User: This site is a chemical patchwork. Arginines and acidic side chains sit close together, with small nonpolar, aromatic and histidine surfaces between them. A binder has to pair its charges with the right partners and still fill the greasy gaps. The target is an N-acetyltransferase domain-containing protein from bacteria, and the binder is a nanobody.
Target sequence: MSEHSVRHARWTRLTTDELYGIVRLRNRVFALEQRVTADDFDGRDREPDTEHWWFGADDDPVGYLRLVRPAPDEDHPAASEPPAWVIGRVATHPDHRGQGIAGRLVAGVLETHGHEPFVLHAQEYVAGLYERHGFVRFGAPYDEAGIRHVGMHRP
Starting nanobody sequence: QVQLQESGGGLVQAGGSLRLSCAASGSDFSDNSLGWYRQAPGKQRELLASIDSSGRTDYADSVKDRFTISRDNAKNTVYLQINSLKPEDTAVYYCNSFRVKFGESRKSYWGQGTQVTVSS

Computed backbone of the complex, before any changes:
Amino acid sequence: MSEHSVRHARWTRLTTDELYGIVRLRNRVFALEQRVTADDFDGRDREPDTEHWWFGADDDPVGYLRLVRPAPDEDHPAASEPPAWVIGRVATHPDHRGQGIAGRLVAGVLETHGHEPFVLHAQEYVAGLYERHGFVRFGAPYDEAGIRHVGMHRP
Amino acid sequence: QVQLQESGGGLVQAGGSLRLSCAASGSDFSDNSLGWYRQAPGKQRELLASIDSSGRTDYADSVKDRFTISRDNAKNTVYLQINSLKPEDTAVYYCNSFRVKFGESRKSYWGQGTQVTVSS
Repeated sequence: MSEHSVRHARWTRLTTDELYGIVRLRNRVFALEQRVTADDFDGRDREPDTEHWWFGADDDPVGYLRLVRPAPDEDHPAASEPPAWVIGRVATHPDHRGQGIAGRLVAGVLETHGHEPFVLHAQEYVAGLYERHGFVRFGAPYDEAGIRHVGMHRP
Repeated sequence: QVQLQESGGGLVQAGGSLRLSCAASGSDFSDNSLGWYRQAPGKQRELLASIDSSGRTDYADSVKDRFTISRDNAKNTVYLQINSLKPEDTAVYYCNSFRVKFGESRKSYWGQGTQVTVSS
């Protein structure tokens, strides 16, 4: 069983089972657990360059992240090159936390795209994960859903 | 879109004080986080103070006992009180407004800046 490796696909390559698994995980983490009120499914999941990255069974992933191309005015440190990718929607199933799943996902992304610059907006208490992968903090911290966040970039 | 206009800069003797203002136009000021930065010639822009939509403030160590950020949501204005000014505080001071919501790209907006010059 190779469902416990890092997998990725663009929209047109996802099977319906993979898509449903991703939707279930994102709904569980962001809507049900974190009570995020912004639209999770923002239409960007189907953009040509968007990549879906997951860990676990294809129809029952336990870890996920999304890569999108930045908007033209995506914020980043002024002295750095504009990012090529934004990492977002980072989710780990609650029963599988503490097992390094998000780190495996990030490592997989960087193995494929690590020659290009990245931006993300992390919950501050997990910023150390990204710092171990070469991300550095930028900008002012902010609050979202009661949780402090910070911007991070990897040149 | 959001437009920001700083005011209140000028020439001041060392030890003096100034109150910088940044008036915002555009939507949803109360939802945004605001920050004050400065940039001296030949240096990188540095974050001095920030205030988020919940009113939480953060300060750089170099200014934490001399500078105070505040916001007035009714007037769409953020302020920076800068006390006990030193010649090394000479810089262009910028305000910044930003919002990131659920990983959606939200634009970071900057004012044109206001010059603060501290004479010895």
How does the starting design sit on the target?

Expert: Everything said here about structure or binding is computed; none of it has been measured. Numbering simply counts along each chain, not by an antibody scheme.

In the starting model, the third binding loop (CDR3) does most of the work. Binder F102 packs on target F30, V36, A38, D39, D40 and R89, while V100 covers target H121 and Y142. F98 and framework residue L47 rest on target A140. From CDR2, D58 forms a salt bridge with target R148, and R56 lies near that same arginine. Each mutant below is built on the best design so far, and its mutations are kept only if it is predicted to improve on that design.

User: What does the mutant with F to R at position 102 and G to S at position 103 do?

Expert: It is computed to be highly favorable, so both mutations are kept. R102 touches fewer target residues than F102 did, but it gains a salt bridge with target D40. G103 had no steady contact, whereas S103 hydrogen-bonds to target E144 through both its side chain and its backbone. A likely reason is that polar groups now answer acidic ones, though the two mutations can't be credited separately.

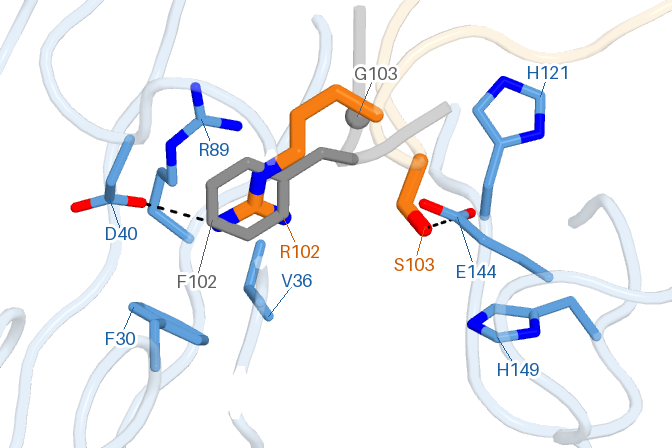
F to R at position 102 and G to S at position 103, with old side chains gray, new ones orange, and target residues F30, V36, D40, R89, H121, E144 and H149 blue. Each close-up shows one of several predicted models, with close polar atoms joined by dashes; the text goes by what most predictions agree on, which may be fewer bonds.

User: Next, in CDR2, S to A at position 50 and R to F at position 56?

Expert: That pair is computed to be unfavorable. S50 only grazes target A140 and P141, and A50 keeps just the A140 touch. F56 still packs on target R148, as R56 did, though without a positive charge facing another. Nearby, binder D52 loses its packing on target Y142. These contacts give no clear cause, and the two mutations aren't separated.

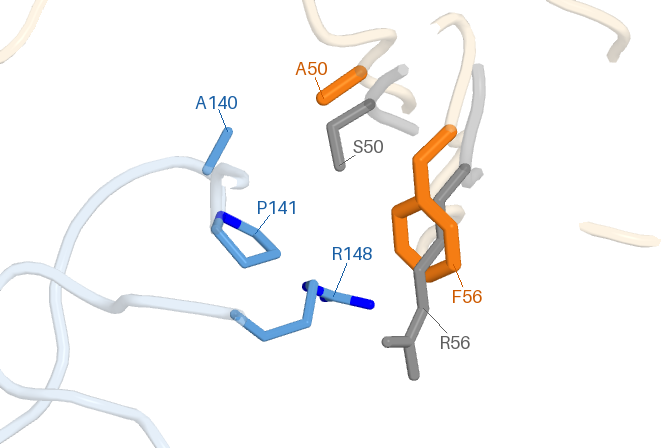
S to A at position 50 and R to F at position 56, near target residues A140, P141 and R148.

User: What about S to G at position 50, S to D at position 53 and S to K at position 103?

Expert: This mutant is computed to be strongly unfavorable. The model can't place it reliably, so there are no new contacts to read. In the best design so far, S103 holds target E144 by hydrogen bonds, while S50 and S53 make only light contact. Losing the small serine at 103 may matter, but three mutations came together.

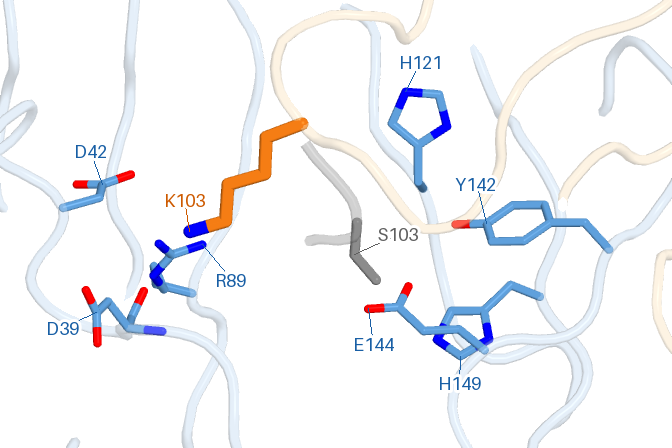
S to K at position 103, laid onto the earlier design's pose, with target residues D39, D42, R89, H121, Y142, E144 and H149.

User: And S to Y at position 50, D to H at position 52 and S to R at position 108?

Expert: Highly unfavorable, by computation. Again the complex isn't placed with confidence. Before the change, D52 packs on target Y142, and S108 packs on and hydrogen-bonds to target D75. Tyrosine is far bulkier than serine, so crowding at position 50 is possible, but nothing here isolates it.

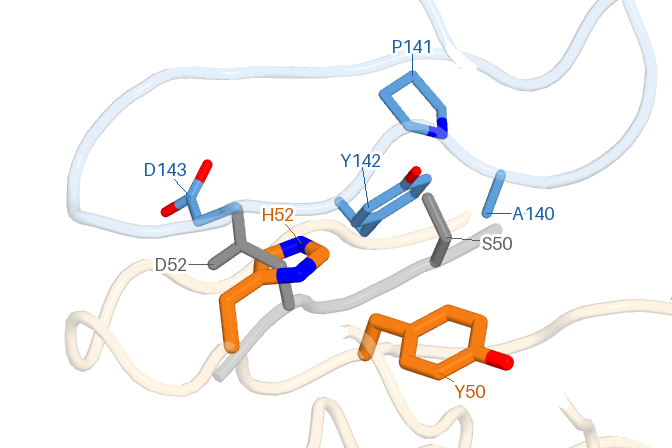
S to Y at position 50 and D to H at position 52, near target residues A140, P141, Y142 and D143.

User: Now a single mutation, F to L at position 98?

Expert: On its own, this mutation is computed to be unfavorable. F98 packs on target A140 and Y142; L98 keeps Y142 but loses A140. Binder D58 and V100 also lose packing, on target P141 and H121 respectively, although S33 gains a hydrogen bond to the backbone of P141. Leucine has no aromatic ring, so it probably covers this nonpolar patch less well.

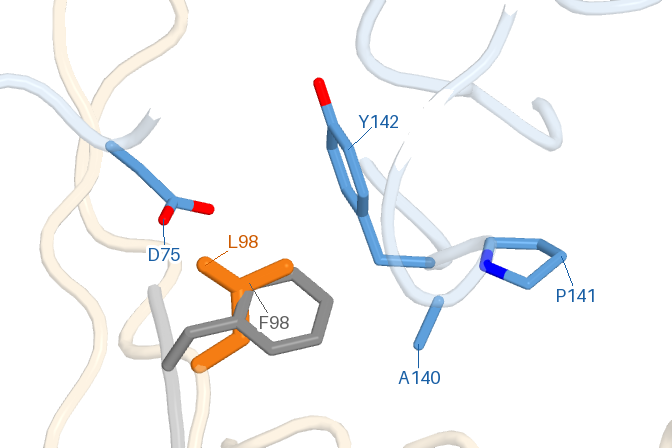
F to L at position 98, with target residues D75, A140, P141 and Y142.

User: What happens with S to Y at position 105?

Expert: This mutant is computed to be favorable, and Y105 is carried forward. S105 barely reaches target E74 and H121. Y105 packs on target A71, D73 and E74, and hydrogen-bonds to D73. The larger ring with its hydroxyl likely offers both surface and polarity here, which seems to outweigh some contacts lost by binder D58 and R106.

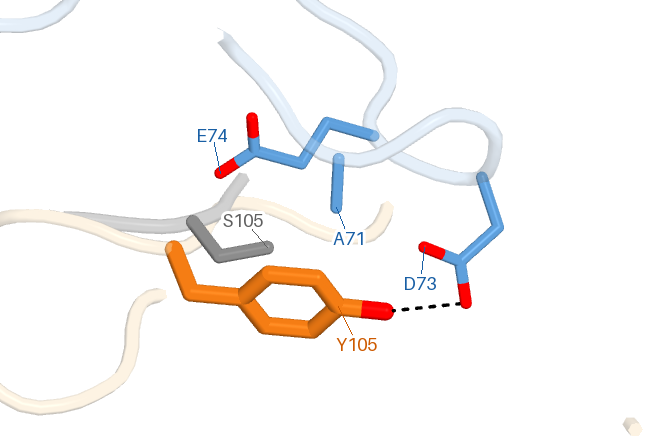
S to Y at position 105, with target residues A71, D73 and E74.

User: Back in CDR2, how about D to Y at position 52 alone?

Expert: The mutation is computed to be strongly unfavorable. D52 makes only light contact with target P141, Y142 and D143, and the tyrosine version has no trustworthy pose. Tyrosine is much larger and lacks the negative charge, but the model doesn't show which difference matters.

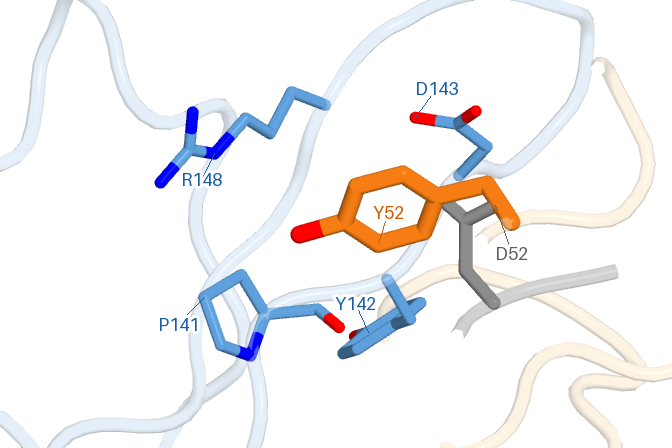
D to Y at position 52, with target residues P141, Y142, D143 and R148.

User: What of D to T at position 52, K to R at position 101 and Y to F at position 105?

Expert: Together they are computed to be highly unfavorable. T52 actually gains contacts, packing on target Y142 and D143 and hydrogen-bonding to D143. Position 101 has no steady target contact either way. F105 keeps only the packing on target E74, losing A71, D73 and the hydrogen bond to D73. The missing tyrosine hydroxyl is a plausible part of the cost, but its share is unknown.

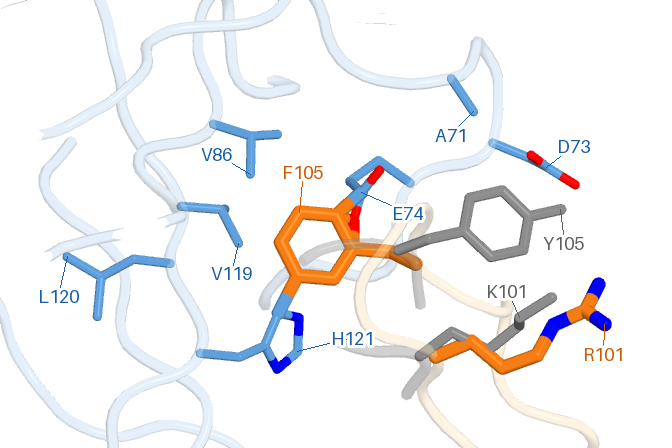
K to R at position 101 and Y to F at position 105, with target residues A71, D73, E74, V86, V119, L120 and H121.

User: Could greasier side chains work beside target R148, with R to L at position 56 and D to F at position 58?

Expert: That mutant is computed to be strongly unfavorable. L56 still packs on target R148, and F58 packs on P141, but the salt bridge from D58 to R148 is gone. The target's arginine probably misses its acidic partner, though the result belongs to the pair.

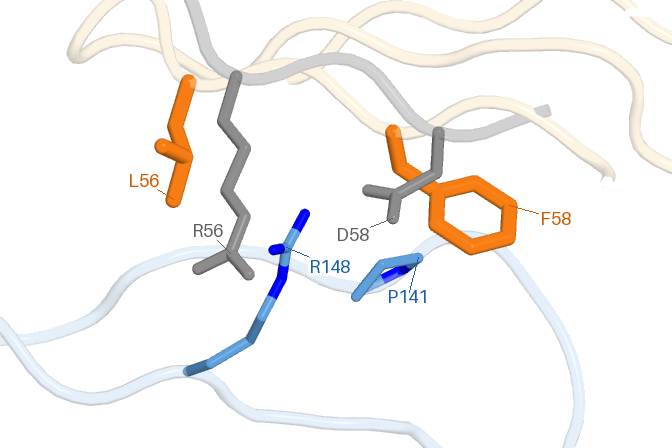
R to L at position 56 and D to F at position 58, with target residues P141 and R148.

User: And tryptophan at three places: R to W at 56, V to W at 100 and R to W at 106?

Expert: The triple mutant is computed to be highly unfavorable, with no dependable pose. In the best design so far, V100 packs on target H121 and Y142. R106 pairs with target D75 backbone to backbone, hydrogen-bonds to H121, and packs on H121 and F138. Three such large side chains may simply not fit, but the model can't say which one fails.

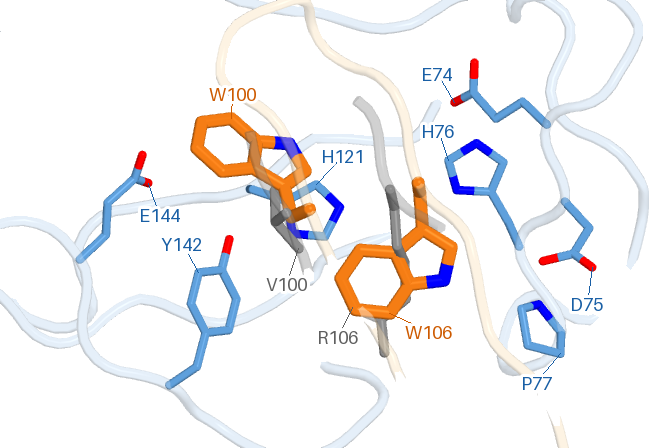
V to W at position 100 and R to W at position 106, with target residues E74, D75, H76, P77, H121, Y142 and E144.

User: What does D to H at position 52 do by itself?

Expert: It is computed to be strongly unfavorable, which the local contacts don't explain. H52 touches more than D52 did: it packs on target Y142 and D143 and hydrogen-bonds to the backbone of D143. Elsewhere, binder R102 loses its packing on target A38, and K107 its hydrogen bond to the backbone of D73. More contact at one position doesn't guarantee a better design.

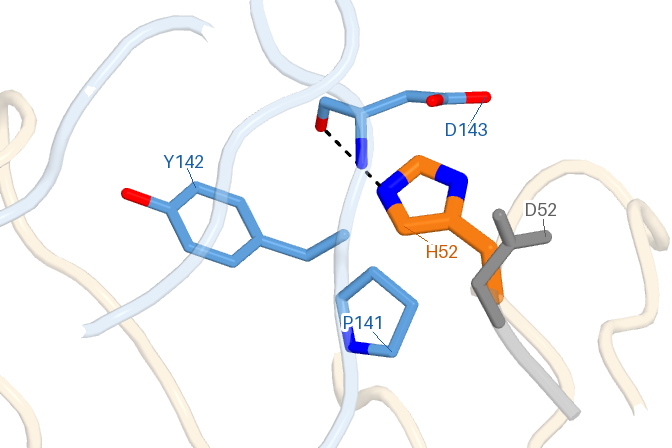
D to H at position 52, with target residues P141, Y142 and D143.

User: Then D to Y at position 52, S to D at position 53 and E to I at position 104?

Expert: This combination is computed to be highly unfavorable, and its pose is unreliable. E104 forms salt bridges with target R66 and R89, which isoleucine can't do because it has no charge. Still, D to Y at position 52 is already predicted to be strongly unfavorable alone, so this mutant can't prove the point about 104.

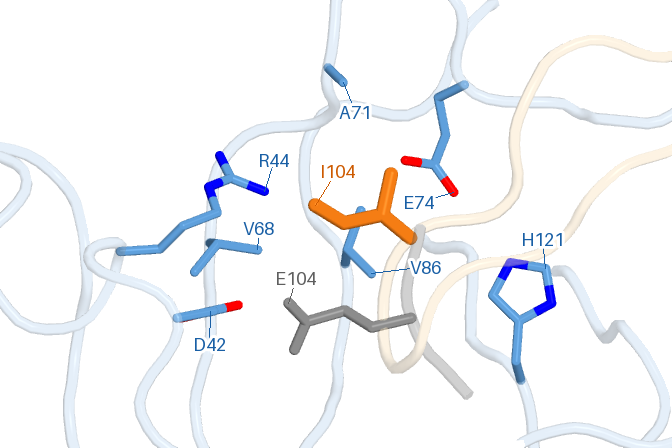
E to I at position 104, with target residues D42, R44, V68, A71, E74, V86 and H121.

User: What about R to F at position 102, S to R at position 103 and Y to S at position 105?

Expert: The mutant is computed to be strongly unfavorable. F102 regains broad packing, including target F30 and D39, but gives up the salt bridge with D40. R103 gains one with target E144 and hydrogen bonds to Q34 and H149. S105 barely touches target E74, losing Y105's packing and its hydrogen bond to D73. The new contacts apparently don't repay those losses, whose shares remain unknown.

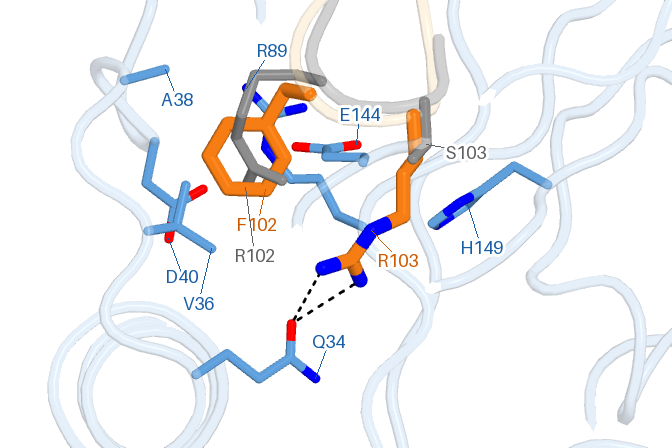
R to F at position 102 and S to R at position 103, with target residues Q34, V36, A38, D40, R89, E144 and H149.

User: And S to L at position 103 alone?

Expert: As a single change, it is computed to be unfavorable. S103 hydrogen-bonds to target E144 and H149. L103 instead packs on Y142, E144 and H149, and those hydrogen bonds disappear. A nonpolar side chain can't satisfy the acidic E144, which is the likely reason. New salt bridges from binder R106 and K107 to target D75 and D73 don't rescue it.

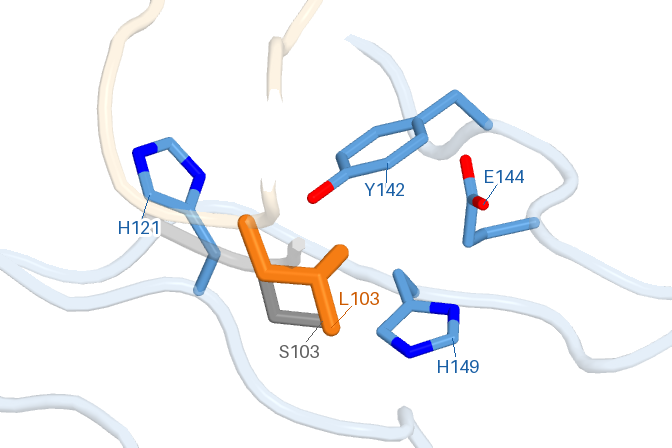
S to L at position 103, with target residues H121, Y142, E144 and H149.

User: Next, S to A at position 33, S to R at position 50 and R to H at position 102?

Expert: Computed to be highly unfavorable, this mutant also lacks a pose worth reading. S33 and S50 make only slight contact, while R102 holds target D40 by a salt bridge. Histidine is mostly uncharged near neutral pH, so it may be a weaker partner for D40, but the three mutations aren't separated.

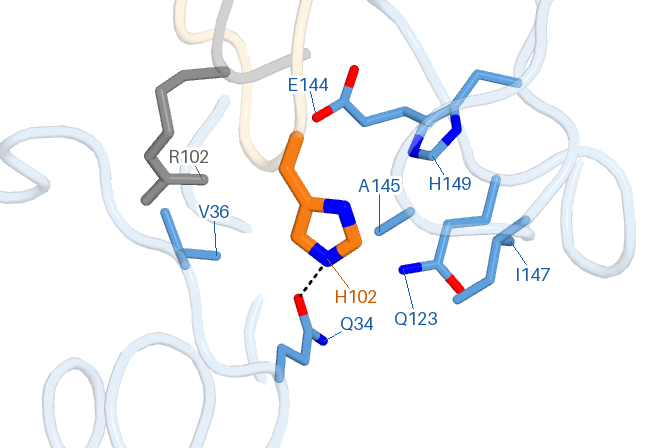
R to H at position 102, with target residues Q34, V36, Q123, E144, A145, I147 and H149.

User: What about D to L at position 31, S to T at position 33 and S to D at position 108?

Expert: This mutant is computed to be favorable, so all three mutations are kept. L31, like D31, has no steady target contact. T33 now packs on target Y142, perhaps through its extra methyl group. D108 gains a backbone hydrogen bond to target D75 despite bringing a like charge near it, and binder K107 gains a salt bridge with D75. The credit can't be divided.

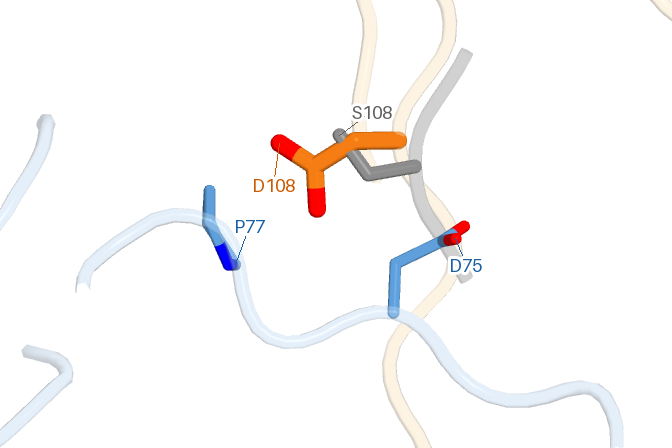
S to D at position 108, with target residues D75 and P77.

User: Does R to H at position 56 matter?

Expert: Hardly: it is computed to be neutral, so R56 stays. R56 packs on target R148, where two positive charges sit close together, and H56 makes no steady contact. Losing the packing and easing the repulsion may roughly cancel.

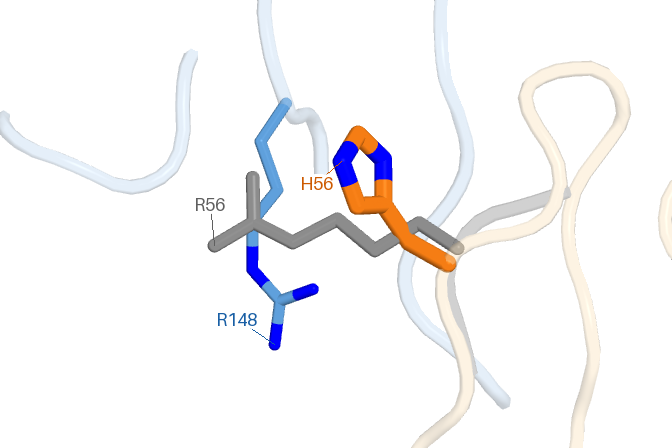
R to H at position 56, with target residue R148.

User: And S to A at position 53, S to K at position 103 and E to L at position 104?

Expert: That set is computed to be strongly unfavorable. K103 packs on target E144 and H149 but loses S103's hydrogen bonds to E144. L104 packs on target V68 and V86, while E104's salt bridges with R66 and R89 vanish. Leaving those arginines unpaired is a probable cost, though no single mutation is isolated.

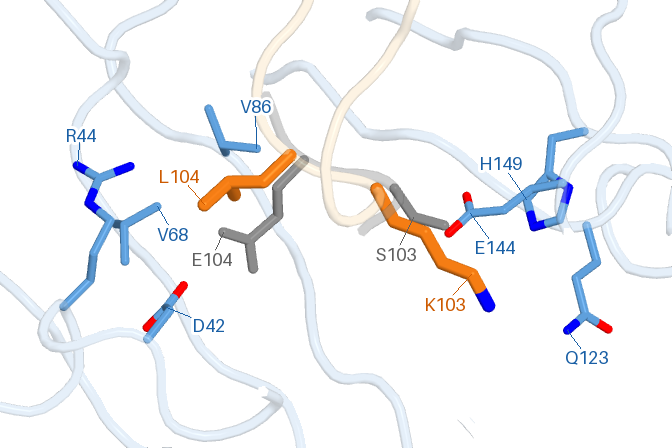
S to K at position 103 and E to L at position 104, with target residues D42, R44, V68, V86, Q123, E144 and H149.

User: Which design is the overall best, then?

Expert: It is the one carrying L31, T33, R102, S103, Y105 and D108, computed to be far more favorable than the start.
Final nanobody sequence: QVQLQESGGGLVQAGGSLRLSCAASGSDFSLNTLGWYRQAPGKQRELLASIDSSGRTDYADSVKDRFTISRDNAKNTVYLQINSLKPEDTAVYYCNSFRVKRSEYRKDYWGQGTQVTVSS

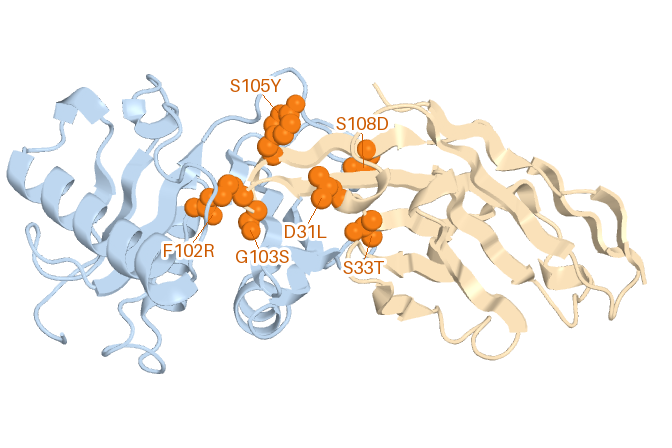
The whole final complex, with the target pale blue, the binder pale orange, and the side chains that differ from the start shown as orange spheres.

User: What does this target want from a binder?

Expert: The predictions favor matched charges in CDR3, with aromatic side chains where the surface can take them. Position 102 seems to want arginine for target D40, and 104 glutamate for R66 and R89, though both were tested only alongside other mutations. Position 103 favors a small polar serine for E144: leucine is unfavorable alone, and lysine and arginine fare badly in combinations. At 105, tyrosine is favored for its packing and its hydrogen bond to D73. At 98, phenylalanine is preferred to leucine against A140 and Y142.

In CDR2, keep aspartate at 52. Tyrosine and histidine are each strongly unfavorable there alone, for reasons the contacts leave open. Aspartate at 58 probably matters for its salt bridge with R148, whereas 56 tolerates histidine. Threonine at 33 and aspartate at 108 belong to a favorable trio, so their separate value is uncertain.

Avoid swapping a paired charge for a greasy side chain, crowding the site with several bulky residues at once, or judging a mutation by how many contacts it adds.